# A nanobody against a Sphingomonadales phosphotyrosine protein phosphatase

The starting design is a 125-residue nanobody set against the loops and neighbouring helices of a phosphotyrosine protein phosphatase from Sphingomonadales. Every structure and binding outcome here comes from computation rather than experiment.

Target: MKKVLFVCSQNRLRSPTAEQIFADHPGIEVSSAGTNADADNPLTPELVRWADMIFVMERTHREKLQRRFRGDLKSARIICLSIPDDYAFMDDGLVRLLRAKVGPHLPWKQPYQVVSGFSLATAPSPPHIRA

Starting design: QVQLVESGGGSVQAGGSLRLSCAASGSISSISLYGWFRQAPGKEREGVAALIRSSGSGYYADSVKGRFTVSLDNAKNTVYLQMNSLKPEDTALYYCAAIESARGRPYGERRKTYWGQGTQVTVSA

Predicted structure:
């Protein structure tokens, strides 16, 4: 289970959108946070240590993360998506950008389309199965 | 628990206006963000406007910027979406959503989102 953290300034629009759209991605756990002290969920050393991959929306977010949390990052990968603060929550344009820019970095981008309905011990339940 | 009840949908000719309302009740102190969403037939649900509860700041999708305005009446705990200069492309089922703060939740736990029932907006040419 890969632990993925999405980071923007305020944690109200961009990073919560990413959290929402990737929450159901197989093989990952997701969280989101903000670099600003007044963010909805501010970054903490504990959260940074939790993450295996960190997606930041802008270069300034990466710089703040590296400056303030250097000792907590350890081996985490930091990827800058270059997505400006121009979008509403779950804006269709933002969703398309996030899927395009984040998807290639996630661990399952090829194999799981082959295993649907055939997996053994870890077969996912289809979202529309009967209760 | 948070309950959301939308109202104000209907049919209007292109160029017209509608005002949607979303009355919030319950444990609303934990809500960090209100959102308006829409879903047209055959499309995925998309966010069209968002309001940050603490500041009252509104954010908009490009397709509605300049035409739609989101606001909050704190006394009534009611979020509004004023829709002006409506186009046939705005025809959709509109939903209000309330998103809880992630603060204090276990890492990796999905923040709760509460949804209204939806209200239909139909814009004829």
């Amino acid at each position: 289970m890969k632990k993925v953290l999405f980071v923007c300034s305020q944690n109200r629009l961009r990073s919560p959108t990413a959290e929402q759209i990737f929450a159901d991605h197989p093989g990952i756990e997701v969280s989101s946070a903000g670099t600003n002290a007044d963010a909805d969920n501010p970054l903490t050393p504990e959260l940074v240590r939790w993450a295996d991959m960190i997606f930041v929306m802008e270069r300034t977010h990466r710089e703040k993360l590296q400056r303030r949390f250097r000792g907590d990052l350890k081996s985490a990968r930091i990827i800058c998506l270059s997505i400006p603060d121009d979008y509403a929550f779950m804006d269709d344009g933002l969703v398309r950008l996030l899927r395009a820019k984040v998807g290639p970095h996630l661990p399952w981008k090829q194999p799981y389309q082959v295993v649907s309905g055939f997996s053994l011990a870890t077969a996912p339940s289809p979202p529309h199965i009967r209760a | 628990q948070v309950q959301l009840v939308e109202s104000g949908g209907g049919s209007v000719q292109a160029g017209g206006s509608l005002r949607l309302s979303c009355a919030a009740s319950g444990s609303i102190s934990s809500i960090s963000l209100y959102g308006w969403f829409r879903q047209a037939p055959g499309k995925e649900r998309e966010g069209v406007a968002a309001l940050i509860r603490s500041s009252g700041s509104g954010y908009y999708a490009d397709s509605v910027k300049g035409r739609f305005t989101v606001s909050l009446d704190n006394a009534k705990n009611t979020v509004y979406l004023q829709m002006n200069s409506l186009k046939p492309e705005d025809t959709a089922l509109y939903y209000c959503a309330a998103i809880e703060s992630a603060r204090g939740r276990p890492y990796g736990e999905r923040r709760k989102t509460y949804w209204g029932q939806g209200t239909q907006v139909t814009v004829s040419a």

Numbering runs sequentially along each chain, without an antibody numbering scheme. Binder residues L33, F37 and I99 gather around target F89, while binder I52 lies against target R12 and binder Y59 against target L13 and A88. The binder's CDR3 loop meets target D40 through S101, A102, R103 and R111, and reaches target L47 and W50 through Y107. Each design is made from the running best, initially this one.

## 1. S101M + A102S

With S101M + A102S, predicted binding comes out weaker than for the starting design. Both original CDR3 residues hydrogen-bond to target D40, A102 through its backbone. Methionine lacks serine's hydroxyl, a plausible cost, but the variant cannot be placed reliably and neither substitution is isolated.

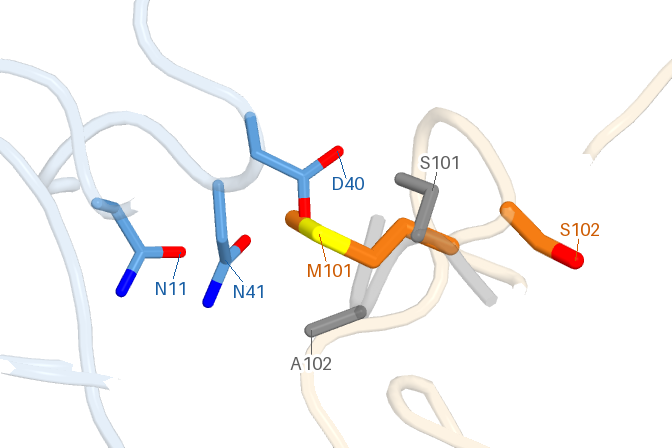
S101M + A102S laid onto the earlier pose near target N11, D40 and N41, with old side chains gray, new ones orange and target residues blue. The close-ups each come from a single predicted structure, whose polar contacts are dashed; the discussion ignores those that don't recur across predictions.

## 2. Y107F

When Y107F is introduced, the modelled complex is tighter. This CDR3 ring gives up a hydrogen bond to target E46 but still rests on target E46, L47 and W50. The hydroxyl may not repay the cost of shedding its water. This design becomes the running best.

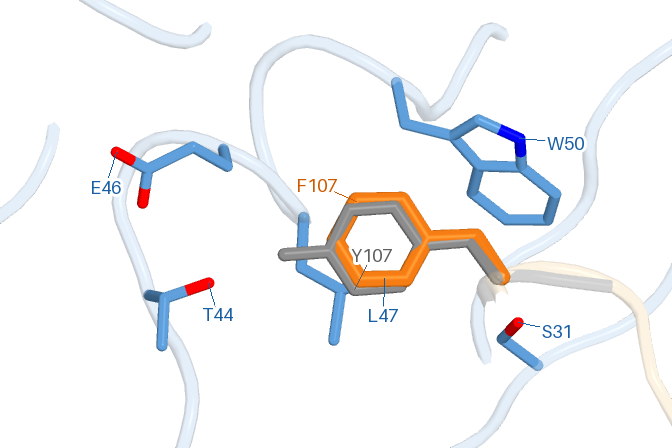
Y107F beside target E46, L47 and W50.

## 3. L33D + R110I

For L33D + R110I, predicted affinity is greatly diminished versus the running best, and no dependable pose emerges. In CDR1, aspartate brings charge to where leucine meets target F89. In CDR3, isoleucine cannot replace the salt bridge from R110 to target D24. Either could be responsible.

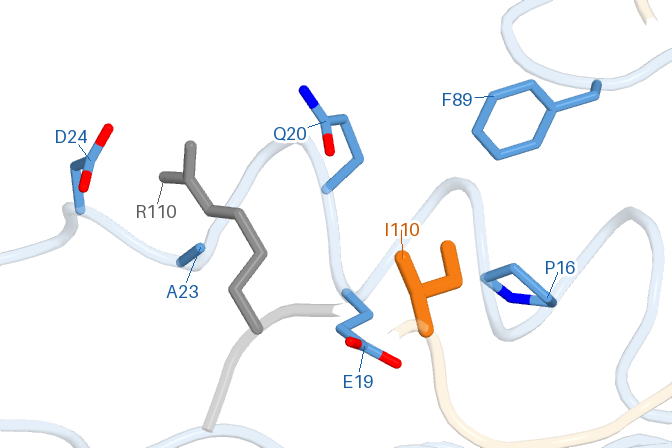
R110I overlaid on the earlier pose, near target A23 and D24.

## 4. S32R + I52Y

The computed verdict on S32R + I52Y is a large loss. Binder S32, in CDR1, only grazes target R12 and D40, while I52, in CDR2, leans on that same arginine. Charge repulsion or crowding around target R12 is conceivable, though the variant's placement is too uncertain to tell.

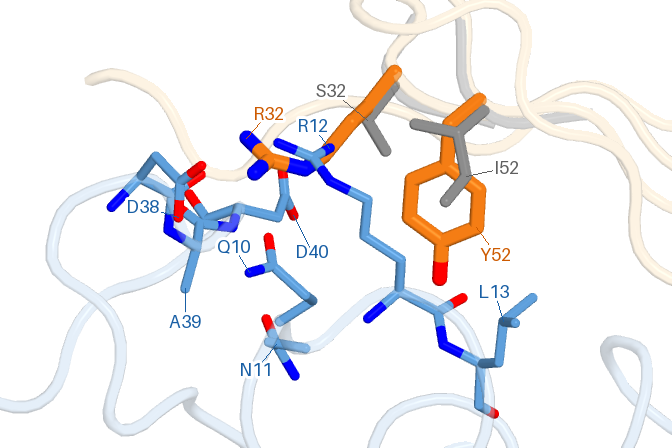
S32R + I52Y laid onto the earlier pose, near target R12, L13 and D40.

## 5. S32W + R103G

With S32W + R103G, binding is predicted to be much weaker, with no settled orientation. Binder R103 hydrogen-bonds to the backbone of target A39 and D40 and lies against target P42. Glycine removes that side chain and may loosen CDR3, while tryptophan may be too large for its CDR1 site.

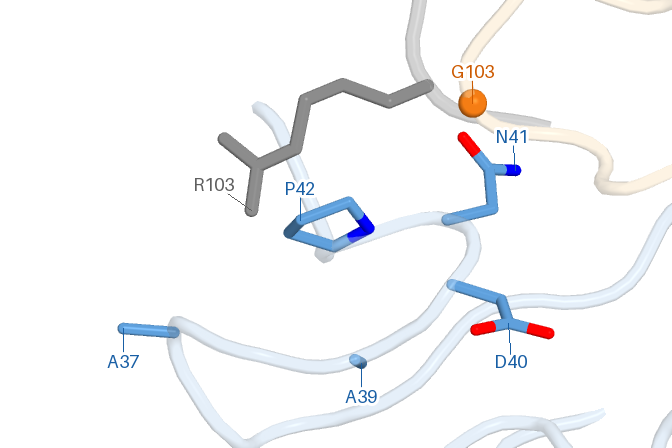
R103G beside target A39, D40 and P42.

## 6. F107K

When F107K is introduced, the modelled complex is far weaker and its geometry uncertain. Lysine might seem suited to nearby target E46, but its slender chain lacks the flat face that phenylalanine presents to target L47 and W50. Poorer packing is a likely explanation.

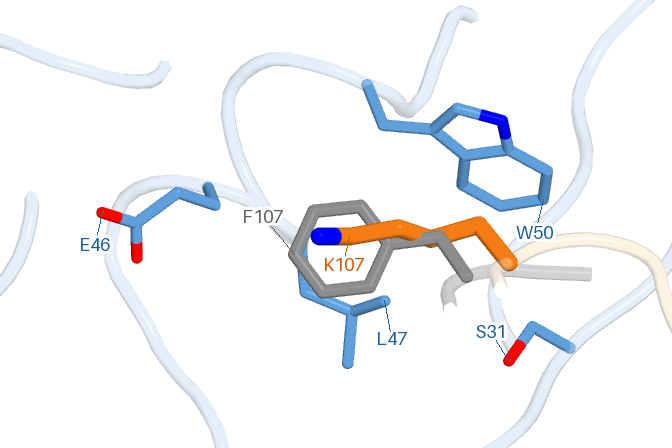
F107K beside target E46, L47 and W50.

## 7. L33Y + I52E

L33Y + I52E leaves expected affinity sharply diminished. The binder's leucine contacts target F89, and its isoleucine target R12. Glutamate could in principle pair with that arginine, but no reliable arrangement supports this. Added bulk in CDR1 or lost nonpolar surface in CDR2 may outweigh any attraction.

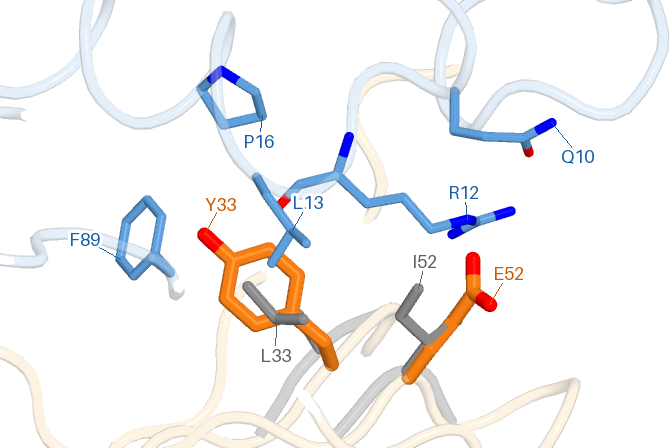
L33Y + I52E superimposed on the earlier pose, near target R12, L13 and F89.

## 8. I52N + A102S

For I52N + A102S, the prediction is a heavy loss, with the pose unresolved. Asparagine makes the contact with target R12 polar, and serine adds a hydroxyl where binder A102 fits against target N41. A102S has now appeared in two losing designs, each time with another substitution, so its own effect is unknown.

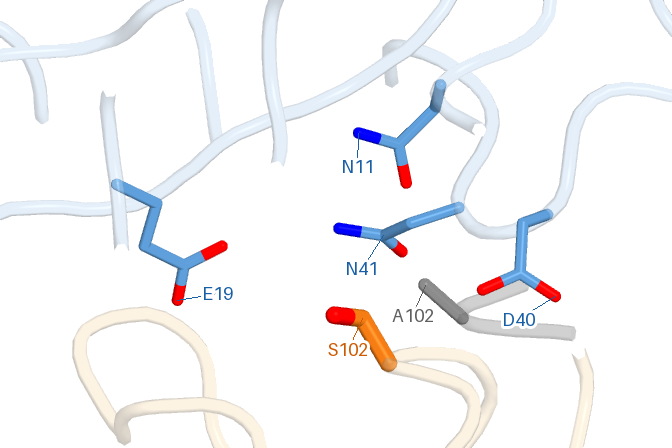
A102S beside target N11, D40 and N41.

## 9. R111M

With R111M, computed binding comes out far weaker than for the running best. This CDR3 arginine forms salt bridges with target E19 and D40, hydrogen-bonds to target N11 and S32, and touches target P16. Methionine offers length without charge or side-chain donors, which probably explains why the variant finds no convincing position.

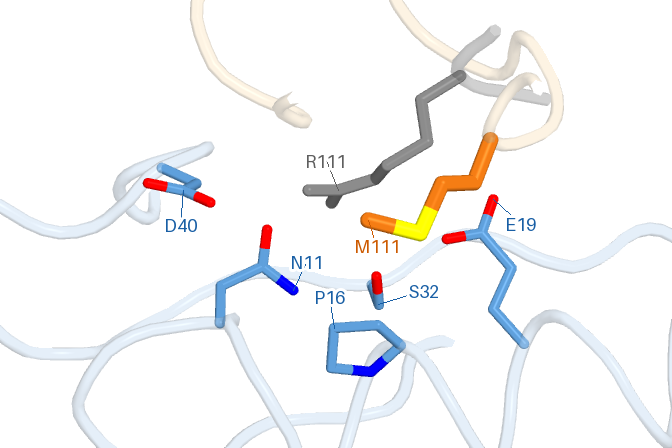
R111M among target N11, P16, E19, S32 and D40.

## 10. I52E + Y59W

When I52E + Y59W is introduced, the predicted complex is much weaker and poorly defined. CDR2 again loses its isoleucine against target R12, while a larger ring replaces the tyrosine on target L13 and A88. The two effects cannot be separated.

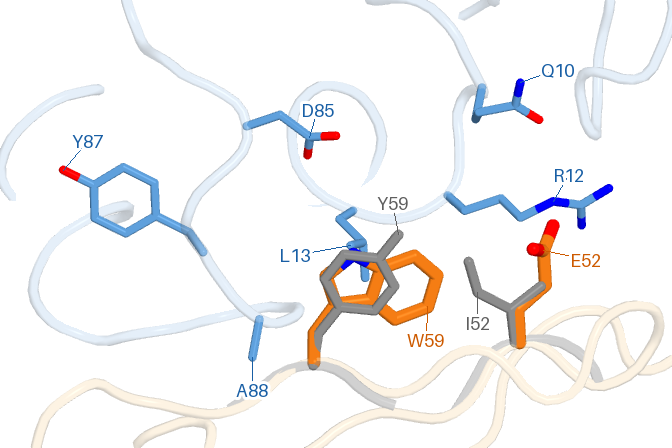
I52E + Y59W laid onto the earlier pose, near target R12, L13 and A88.

## 11. I52F

With I52F alone, predicted affinity is greatly diminished, and no trustworthy pose remains. Phenylalanine is nonpolar too, so hydrophobicity appears insufficient beside target R12. Isoleucine's compact, branched shape may be what matters, consistent with the losses in pairs containing tyrosine, glutamate or asparagine here.

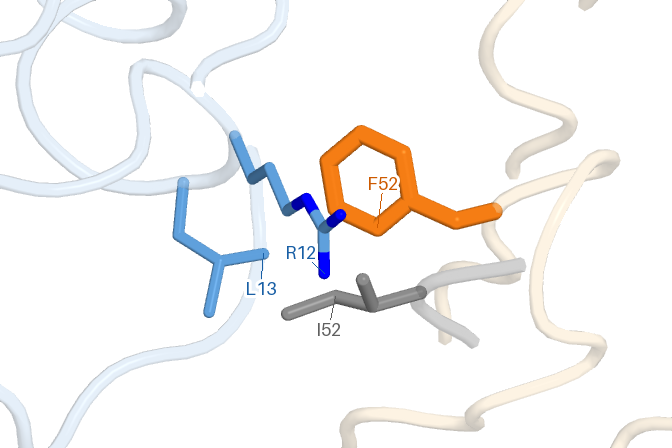
I52F beside target R12 and L13.

## 12. G108H

The modelled verdict on G108H is a loss. The backbone of this CDR3 glycine hydrogen-bonds to target S31, whereas histidine merely brushes target E29 and W50. Binder A102 also loses contact with target N41, and binder R103 a bond to the target D40 backbone. New contacts, including binder K65 with the target D86 backbone, apparently do not compensate.

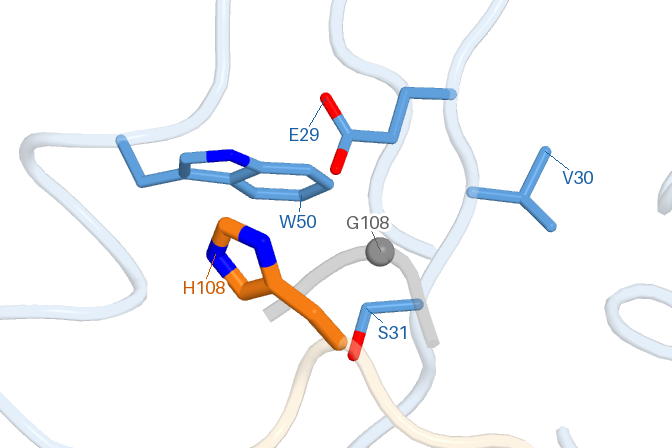
G108H near target E29, S31 and W50.

## 13. E109L

With E109L, binding is expected to be far weaker, and the nanobody cannot be positioned with confidence. This CDR3 glutamate only skims target E19 and V30, so its contacts do not explain the result.

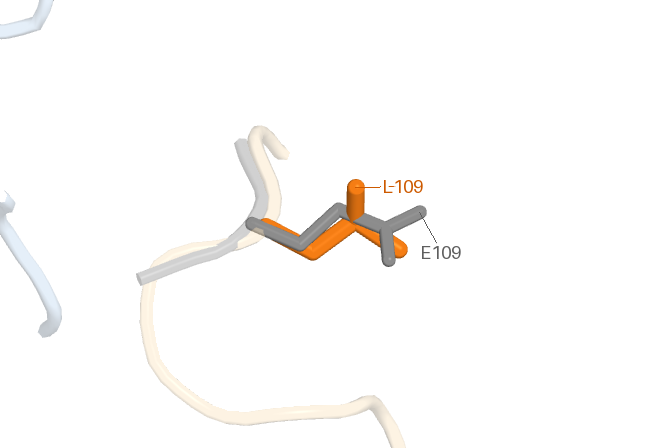
E109L, with no target residue close enough to be drawn.

## 14. S101H

When S101H is introduced, the computed complex is weaker. Histidine preserves the hydrogen bond to target D40, and binder S32 gains one to the same aspartate. These contacts leave the decline unexplained, although both replacements tried for binder S101 are larger than serine. The running best still carries only Y107F.

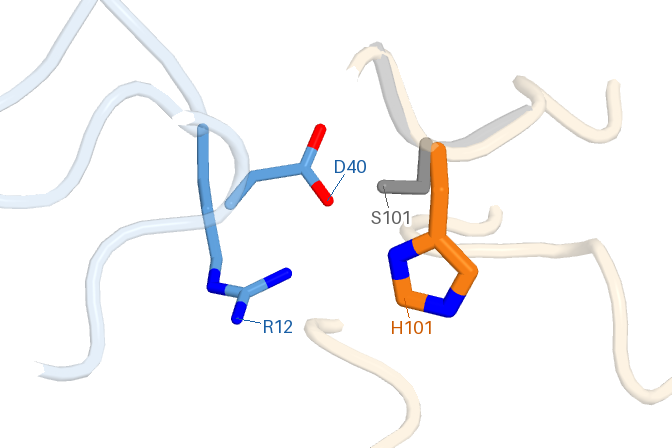
S101H beside target R12 and D40.

## 15. A50T + F107R

For A50T + F107R, predicted affinity is greatly improved over the running best. In CDR2, alanine scarcely reaches target L13, A88 and F89; threonine packs against all three and hydrogen-bonds to the F89 backbone. In CDR3, arginine keeps contact with target L47 and W50, reaches target S31 and forms a salt bridge with target E46. Its flat guanidinium group may preserve packing better than lysine does.

Elsewhere, binder Y59 gains a hydrogen bond to target D85, while binder R111 loses its salt bridge to target E19. The credit belongs to the pair, and both substitutions are carried forward.

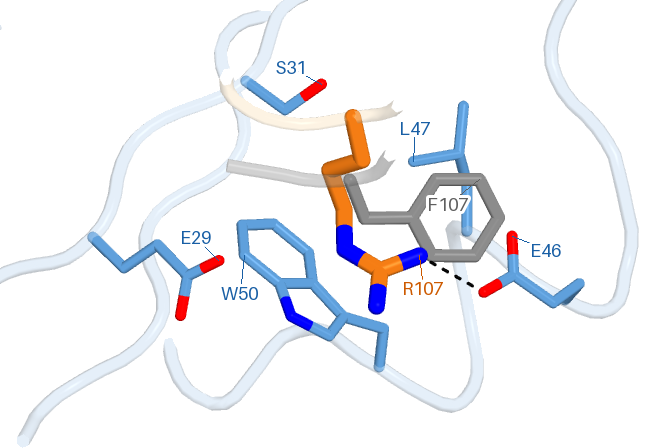
F107R among target S31, E46, L47 and W50.

## 16. R103E + R107K

The computed verdict on R103E + R107K is a large loss. Lysine retains the salt bridge to target E46 and contact with target L47 and W50. Glutamate, however, gives up binder R103's bonds to the backbone of target A37, A39 and D40 and its packing against target P42. Repulsion from this acidic loop is plausible, but lysine also fares poorly in design 6, so both may contribute.

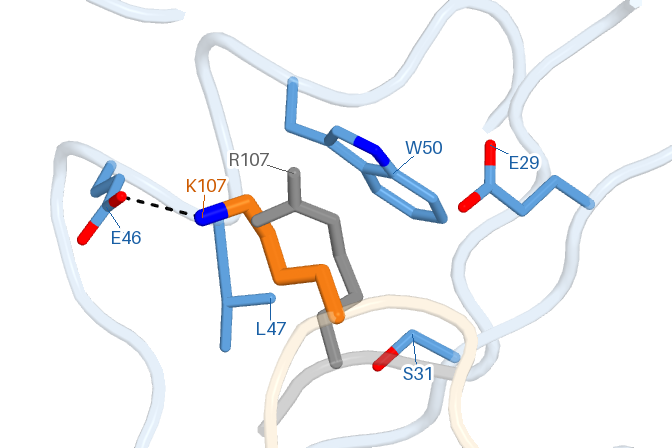
R107K beside target E46, L47 and W50.

## 17. R107Y

With R107Y, predicted binding comes out weaker than for the running best. The restored tyrosine lies against target E46, L47 and W50 but forms no salt bridge, and binder contacts with target D85 and D86 are lost. Since binder T50 stays, this comparison isolates an advantage of arginine over tyrosine, perhaps from combining flatness with charge.

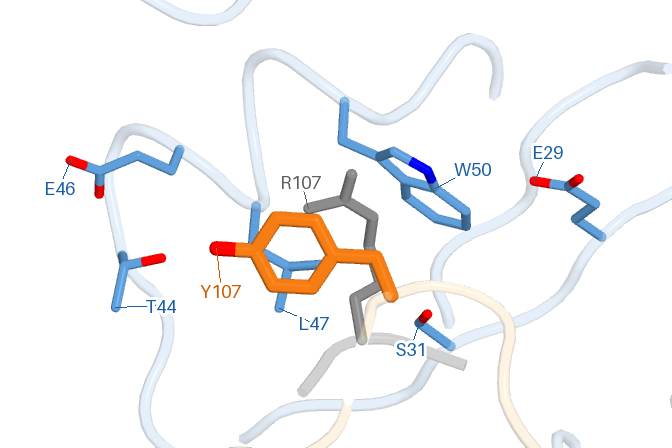
R107Y beside target E46, L47 and W50.

## 18. S32Q + G108D

When S32Q + G108D is introduced, the modelled complex is tighter. Binder S32 by now hydrogen-bonds to target D40; the longer glutamine bonds to both target R12 and D40 and packs against the latter. The new CDR3 aspartate only grazes target E29, much as glycine grazes target V30. Binder R111 regains its salt bridge with target E19, while binder Y59 and R103 lose hydrogen bonds. Glutamine offers the more visible explanation, but neither substitution is tested alone. Both are kept.

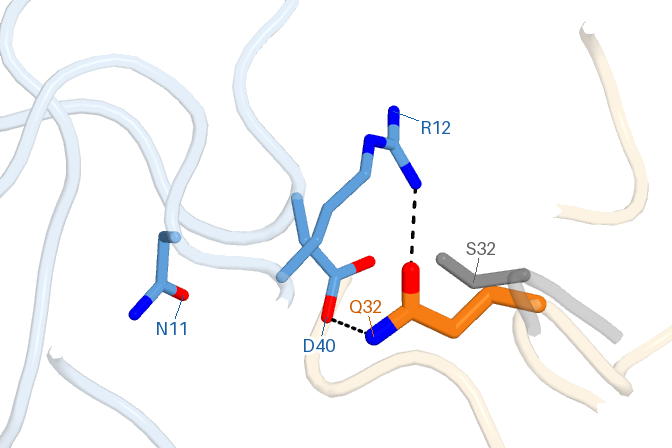
S32Q beside target N11, R12 and D40.

## The final design and what the target wants

The overall best is design 18, which carries S32Q + A50T + Y107R + G108D and is predicted to bind far better than the start. In its confidently modelled interface, binder R107 makes its salt bridge with target E29.

Final design: QVQLVESGGGSVQAGGSLRLSCAASGSISSIQLYGWFRQAPGKEREGVATLIRSSGSGYYADSVKGRFTVSLDNAKNTVYLQMNSLKPEDTALYYCAAIESARGRPRDERRKTYWGQGTQVTVSA

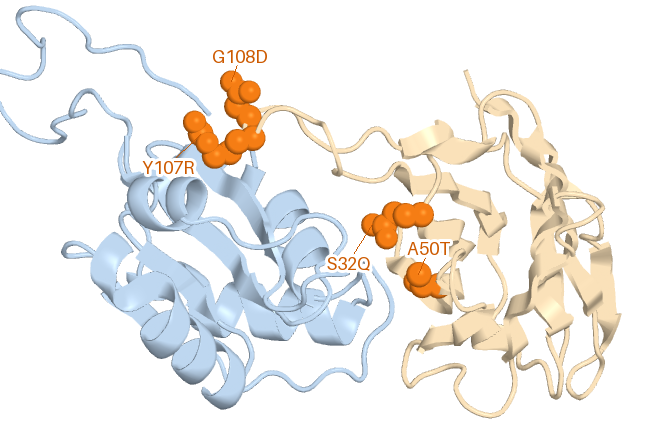
The whole final complex, with the target pale blue, the binder pale orange and the side chains that differ from the start as orange spheres.

The predictions favor a binder that surrounds target F89 with nonpolar side chains, here L33, F37 and I99, and keeps the branched I52 against target R12 and Y59 against target L13 and A88. Threonine at binder position 50 adds packing and a hydrogen bond to this patch, though it is tested only in a pair.

Around target D40, they favor hydrogen-bond donors and positive charge: binder R111 most clearly, alongside R103, the small S101 and A102, and Q32 when accompanied by D108. Binder R110 complements target D24. At binder position 107, a flat group suits target L47 and W50, and arginine also reaches the neighbouring glutamates.

The predictions disfavor phenylalanine at binder position 52, histidine at 101 or 108, lysine at 107, leucine at 109 and methionine at 111. Paired substitutions add less certain warnings against arginine or tryptophan at binder position 32 and acidic side chains at 33, 52 or 103.